Student: The target is a Tat pathway signal sequence domain protein from Stappiaceae.

Target sequence: MRFSQIAAAYATALLMAGTAPAQSQQETPHISLELNKLEASGTACRLSFVMENRSSQDIDAASYEIVVFGKNDVINQMSVFDFGVLPQDKTIVRQFELSNLTCEGTGKLLINGPAGCSTEFVSGHCTTPLSLQSQTSVSLIQ

Starting minibinder: MKLKIQQRGKRVYLQGYIDDGFQKNASIAPKSEEEALKEFKKIKEDFKEGKFDPDEYFKNQHNV

Backbone model:
Amino acid sequence: MRFSQIAAAYATALLMAGTAPAQSQQETPHISLELNKLEASGTACRLSFVMENRSSQDIDAASYEIVVFGKNDVINQMSVFDFGVLPQDKTIVRQFELSNLTCEGTGKLLINGPAGCSTEFVSGHCTTPLSLQSQTSVSLIQ
Amino acid sequence: MKLKIQQRGKRVYLQGYIDDGFQKNASIAPKSEEEALKEFKKIKEDFKEGKFDPDEYFKNQHNV
Repeated sequence: MRFSQIAAAYATALLMAGTAPAQSQQETPHISLELNKLEASGTACRLSFVMENRSSQDIDAASYEIVVFGKNDVINQMSVFDFGVLPQDKTIVRQFELSNLTCEGTGKLLINGPAGCSTEFVSGHCTTPLSLQSQTSVSLIQ
Repeated sequence: MKLKIQQRGKRVYLQGYIDDGFQKNASIAPKSEEEALKEFKKIKEDFKEGKFDPDEYFKNQHNV
């Protein structure tokens, strides 16, 4: 009786522990940022981003400094993209239009760092890591 | 239109809020930080006085 009860309890505990990878399904807090679409708009290029706030908090003012590269990895321009409010666990779409750069002439975008952050103001995006994706020919890097 | 203007070093950044979730973006890169501050103040004054012309800065033009 003692050995069979111990063995049964041990096997049950092992089965529960054997599925331990729940940690691999629980992502670290992050902001997902996907460059989803490029649309020509005259001499401008309209960028559509799909975003999800997978952090532990609502984010009131997510803003980032962007370096835009042309096709030859030459800096074309710099910008500040204000993604605005990112509610927790919501998927949102934000659009930006870059003047004087065609979509075909766009090489890659560098997220150069968070904007609107100081010692006096630290929004959640200032310390929350980004996970970057692109569904387009334009790379999104950091 | 709502306009946000920032000076960062030698650059002046303009963010035009057009619709919910849609922003036009432009920047100016004068030769010096002092010239950037001058441009920043000019744009800010023009916007306050109703003289700001978005088409001058946010070229979303079919007419290049």

Every structure and binding outcome here comes from computation rather than measurement.

What does Y17->H + N25->I do to the binder?

Tutor: It is predicted to bind far more weakly. In the starting design, binder Y17 lies against target D82 and hydrogen-bonds to it, while binder N25 touches target F81 and bonds to the backbones of V80 and E97. The variant has no reliable modelled placement, so neither its contacts nor the blame can be assigned.

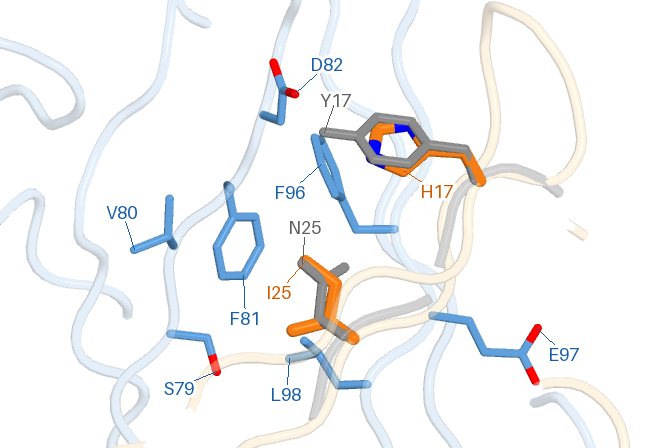
Y17->H + N25->I near target V80, F81, D82 and E97, with old side chains gray, new ones orange and target residues blue. Dashes in these pictures mark polar contacts in a single prediction; only those that persist from model to model count as bonds in the text.

Student: What about F22->R on the starting design?

Tutor: Weaker binding is predicted. Binder F22, on the third strand, rests against target R46, Q95 and E97. Arginine keeps the Q95 contact and forms a salt bridge with E97, but brings its positive charge close to R46. That repulsion, or the loss of the flat ring, probably outweighs the new pairing.

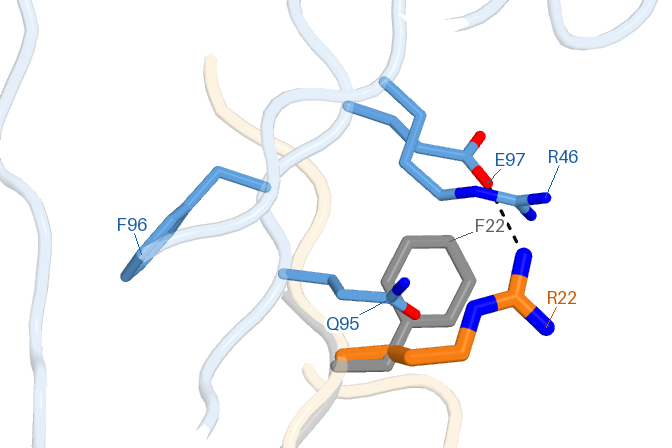
F22->R beside target R46, Q95 and E97.

Student: And Q15->N + D20->E?

Tutor: This design is predicted to bind more tightly and becomes the incumbent. On the binder's second strand, N15 keeps the hydrogen bond that Q15 makes to the backbone of target V80, though it no longer presses against that residue. Binder loop position 20 has no lasting contact either way, and binder R8 gains one with target A115. The shorter amide may fit the backbone bond more neatly, but neither substitution is tested alone.

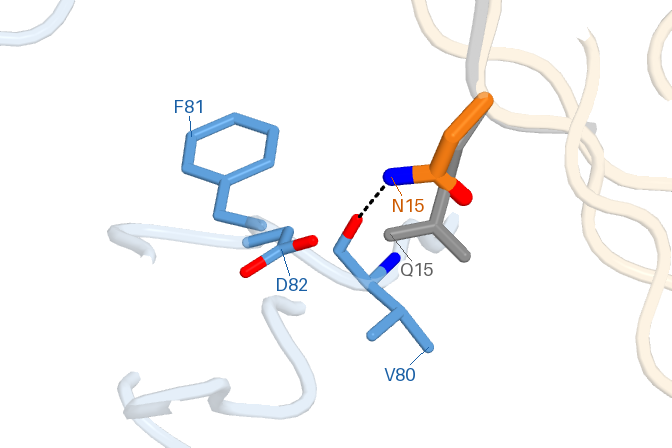
Q15->N beside target V80, F81 and D82.

Student: With those carried forward, how does R11->S + Q23->H fare?

Tutor: The pair is predicted to be severely damaging. In the incumbent, R11 leans on target M78. Binder Q23 touches target F96, bonds to the backbone of D82, and pairs its own backbone with Q95 and E97. Serine lacks arginine's reach, and histidine may not reproduce glutamine's bonding geometry, but the variant cannot be placed reliably enough to check either idea.

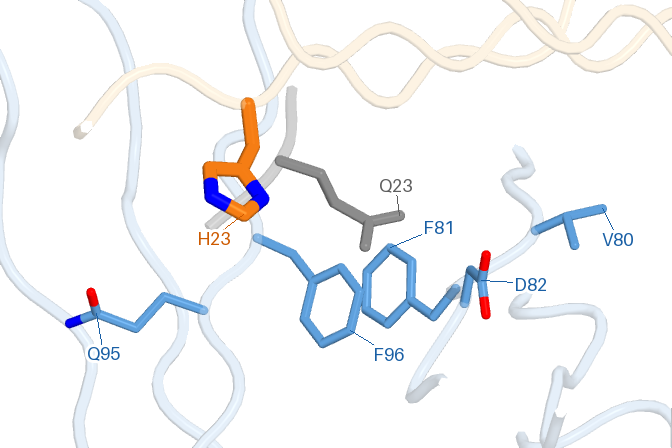
Q23->H laid onto the earlier design's pose, near target D82, Q95 and F96.

Student: What happens with Y17->H + S27->L?

Tutor: Predicted binding is much weaker. Binder H17 still touches and hydrogen-bonds to target D82. Binder S27, however, bonds to the backbone of target M78, which leucine only grazes. Despite gains elsewhere, binder Q23 and N25 also lose bonds to target E97 and V80, respectively. Removing the serine hydroxyl may loosen the third strand, although histidine could share the blame.

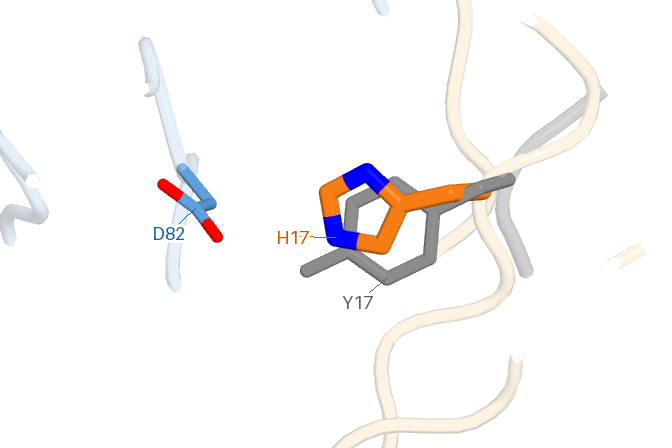
Y17->H beside target D82.

Student: How about Q6->F alone?

Tutor: It is predicted to be advantageous and joins the incumbent. On the binder's first strand, Q6 scarcely reaches target V80, whereas phenylalanine settles against it. Binder K4 also gains a salt bridge with target D82. Valine's side chain is nonpolar, so covering it with a hydrophobic ring is a plausible source of the gain.

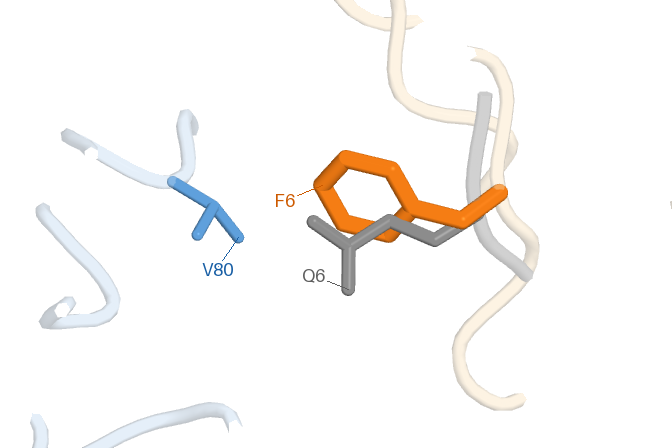
Q6->F beside target V80.

Student: What comes of Q23->L + N25->F?

Tutor: The design is predicted to bind far more weakly. Binder L23 touches target F96, and binder F25 touches F81 and F96, but the old hydrogen bonds to target V80, D82, Q95 and E97 disappear. The binder shifts, and its G21 loses backbone pairing with target Q95. Hydrophobic contact with these aromatic residues seems a poor replacement for the polar network.

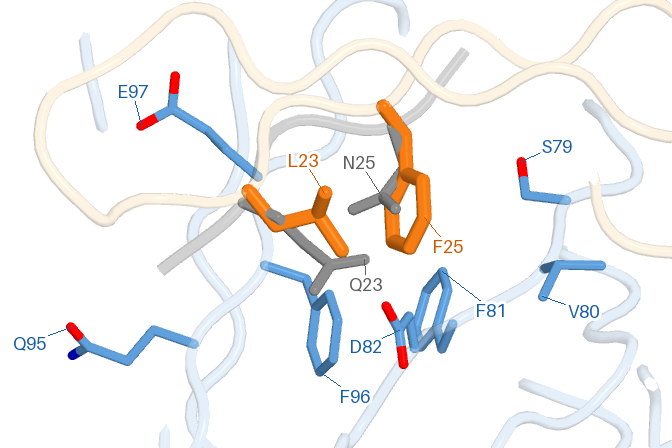
Q23->L + N25->F among target V80, F81, D82, F96 and E97.

Student: And Q7->K + K38->E + F40->Y?

Tutor: Together they are predicted to be very damaging. None of these binder positions steadily contacts the target in the incumbent. Afterwards, K7 pairs its backbone with target G116, while the helix positions 38 and 40 remain unengaged. The binder moves, losing the bonds from its G21 to target Q95 and its N25 to target V80. The contacts do not reveal which substitution causes the move.

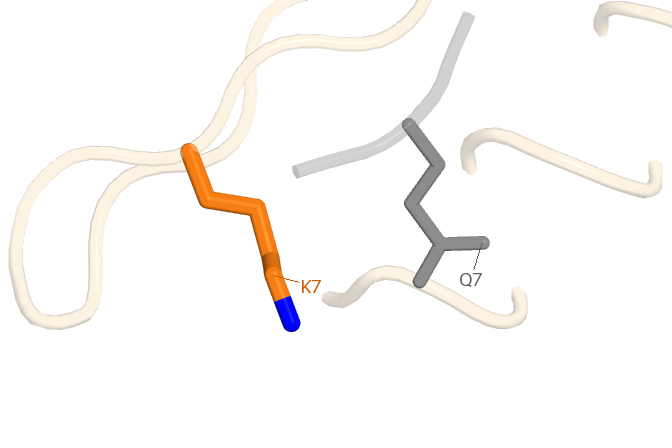
Q7->K with the old binder laid onto the new pose and no target residue near enough to draw.

Student: What does G21->D + N25->P + E39->L do?

Tutor: It is predicted to be tolerated, with binding about the same, so the incumbent stays. Binder D21 keeps the backbone pairing with target Q95 and adds a salt bridge to R94. Binder P25 gives up the bonds to target V80 and E97, but still touches F81 and now reaches F96. Binder position 39 remains unengaged. A gain at 21 might be offsetting a loss at 25.

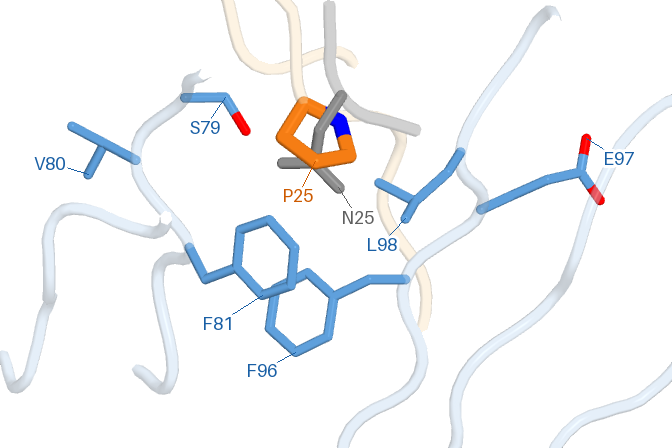
N25->P near target V80, F81, F96 and E97.

Student: How does H62->K compare with the incumbent?

Tutor: Predicted binding is essentially unchanged, and the substitution is not kept. Binder H62 sits in a loop without a lasting target contact. K62 makes a backbone hydrogen bond to target N100, but this extra bond near the binder's tail apparently adds little.

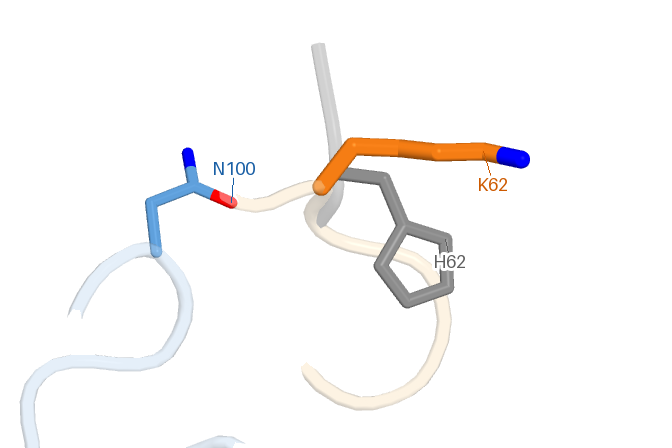
H62->K beside target N100.

Student: What about G21->E?

Tutor: It is predicted to be neutral, leaving the incumbent in place. Like glycine, binder E21 pairs its backbone with target Q95. It does not form the salt bridge with target R94 that aspartate does, which suggests that side-chain length matters here as well as charge.

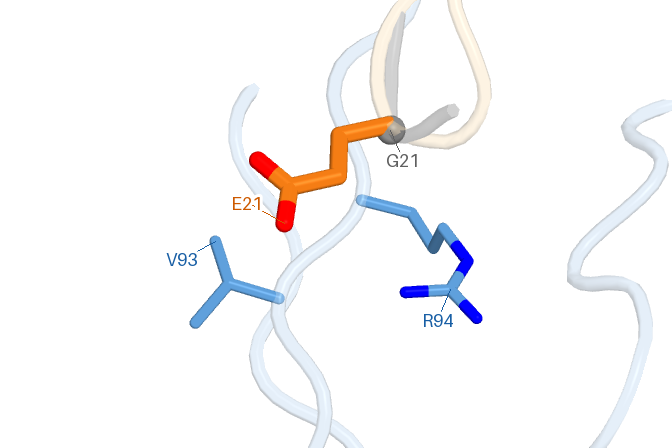
G21->E near target V93 and R94.

Student: And N25->T + Q61->S?

Tutor: Much weaker binding is predicted. Binder T25 touches target S79 in place of asparagine's contacts with V80, F81 and E97. On the binder's second helix, Q61 rests against target S99, a contact the shorter serine loses. Threonine is polar, but its short, branched side chain probably cannot stand in for the amide. Either substitution could contribute to the drop.

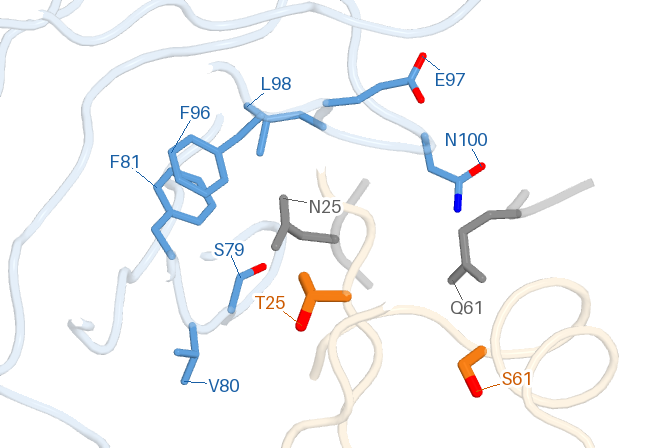
N25->T + Q61->S with target S79, V80, F81, E97 and N100.

Student: How does K4->R + G21->D + D55->E turn out?

Tutor: This design is predicted to bind more tightly, and all three substitutions enter the incumbent. Binder D21 again adds a salt bridge to target R94 while preserving the backbone bond to Q95. Binder R4 loses lysine's salt bridge with target D82, and binder position 55 has no steady contact before or after. The R94 pairing is the likeliest explanation, now with N25 intact, but no design isolates it.

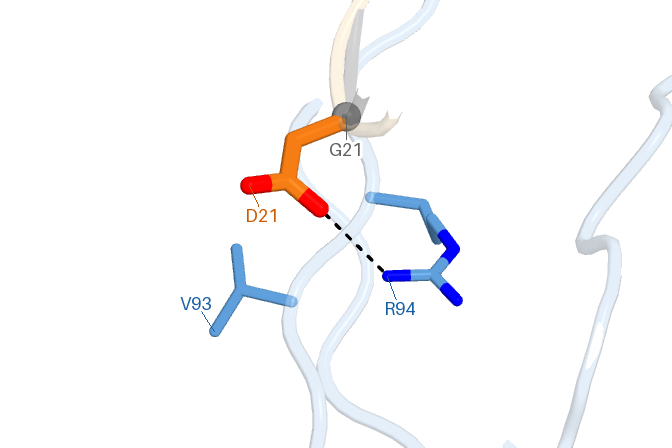
G21->D near target V93 and R94.

Student: What is the effect of R11->F + Y13->N + S27->V?

Tutor: It is predicted to be highly damaging. All three original binder residues meet target M78: R11 lies against it, S27 bonds to its backbone, and Y13 spans M78, S79 and V80 while hydrogen-bonding to E65. No dependable arrangement emerges for the variant. Losing tyrosine's broad ring and serine's hydroxyl could plausibly undo this patch, though the individual effects are unknown.

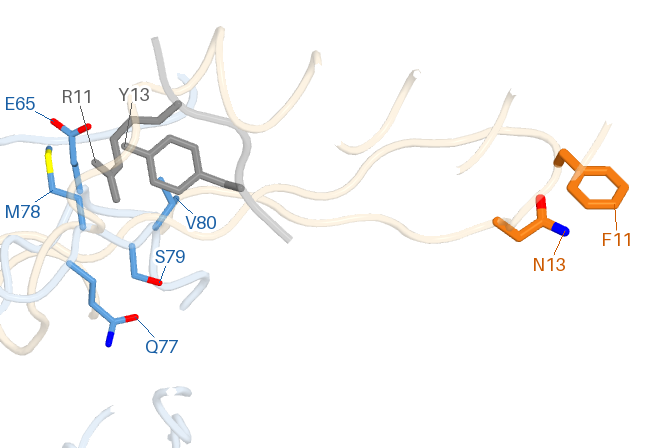
R11->F + Y13->N laid onto the earlier design's pose, near target E65, M78, S79 and V80.

Student: And F22->W?

Tutor: The design is predicted to bind more weakly. Tryptophan keeps phenylalanine's contacts with target R46 and Q95 but loses E97, and binder Q61 loses a hydrogen bond to target N100. The larger ring seems to fit this surface less well, so being aromatic may not be enough.

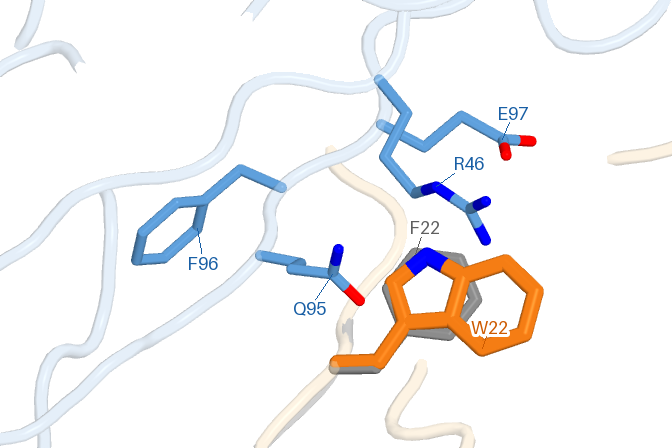
F22->W beside target R46, Q95 and E97.

Student: What happens with N15->S + D21->G?

Tutor: Far weaker binding is predicted. In the incumbent, N15 bonds to the backbone of target V80, and D21 engages target R94 and Q95. The variant's placement is too uncertain to give contacts. Glycine cannot make the salt bridge, but earlier incumbents manage with it, which casts suspicion on serine being too short at 15. That remains an inference, since both change together.

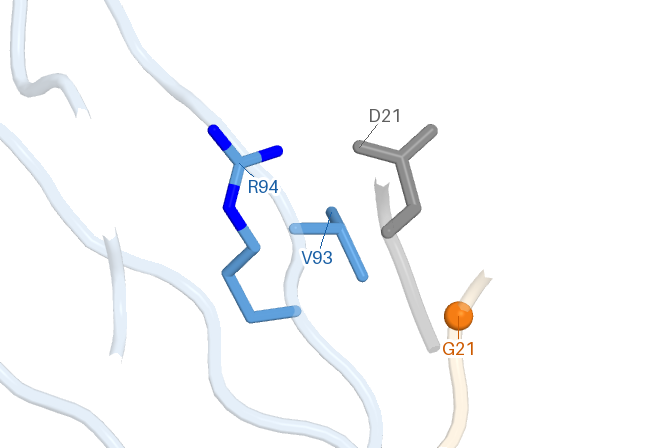
D21->G near target V93 and R94.

Student: Which design comes out best overall?

Tutor: The incumbent carrying K4->R + Q6->F + Q15->N + D20->E + G21->D + D55->E. It is predicted to bind far more tightly than the start, and its interface is modelled with confidence.

Final sequence: MKLRIFQRGKRVYLNGYIDEDFQKNASIAPKSEEEALKEFKKIKEDFKEGKFDPEEYFKNQHNV

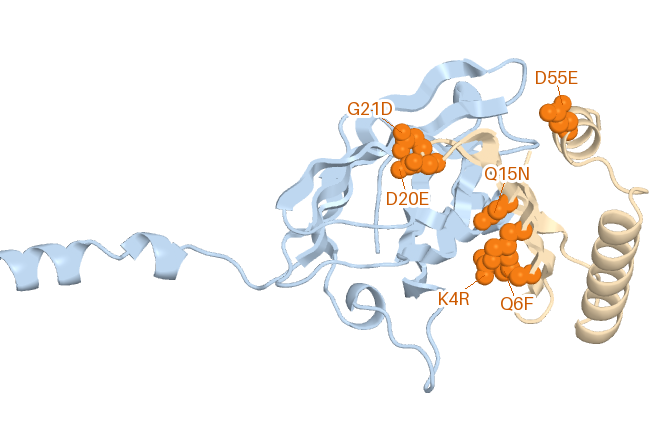
The whole final complex, with the target pale blue, the binder pale orange and side chains that differ from the start as orange spheres.

Student: So what does this target want from a binder?

Tutor: The predictions favor a binder whose third strand and preceding loop pair backbones with target Q95, E97 and S99, while polar residues bond to the target backbone at M78, V80 and D82. That means amides at binder positions 15, 23 and 25, and serine at 27.

Around that network, they favor binder F6 and Y13 covering target V80, Y17 against target D82, and phenylalanine at 22 across target R46, Q95 and E97. Complementary charges complete the modelled interface: binder R8 with target E65, binder K24 with target E97, and aspartate at binder 21 with target R94.

They disfavor arginine or tryptophan at 22. Designs that replace the amides with other chemistry, or remove S27, generally fare much worse in the predictions, although all involve combined substitutions and one with P25 is tolerated. The favored approach is to preserve the hydrogen bonds to the target's backbone and add nonpolar contact and matching charge around them.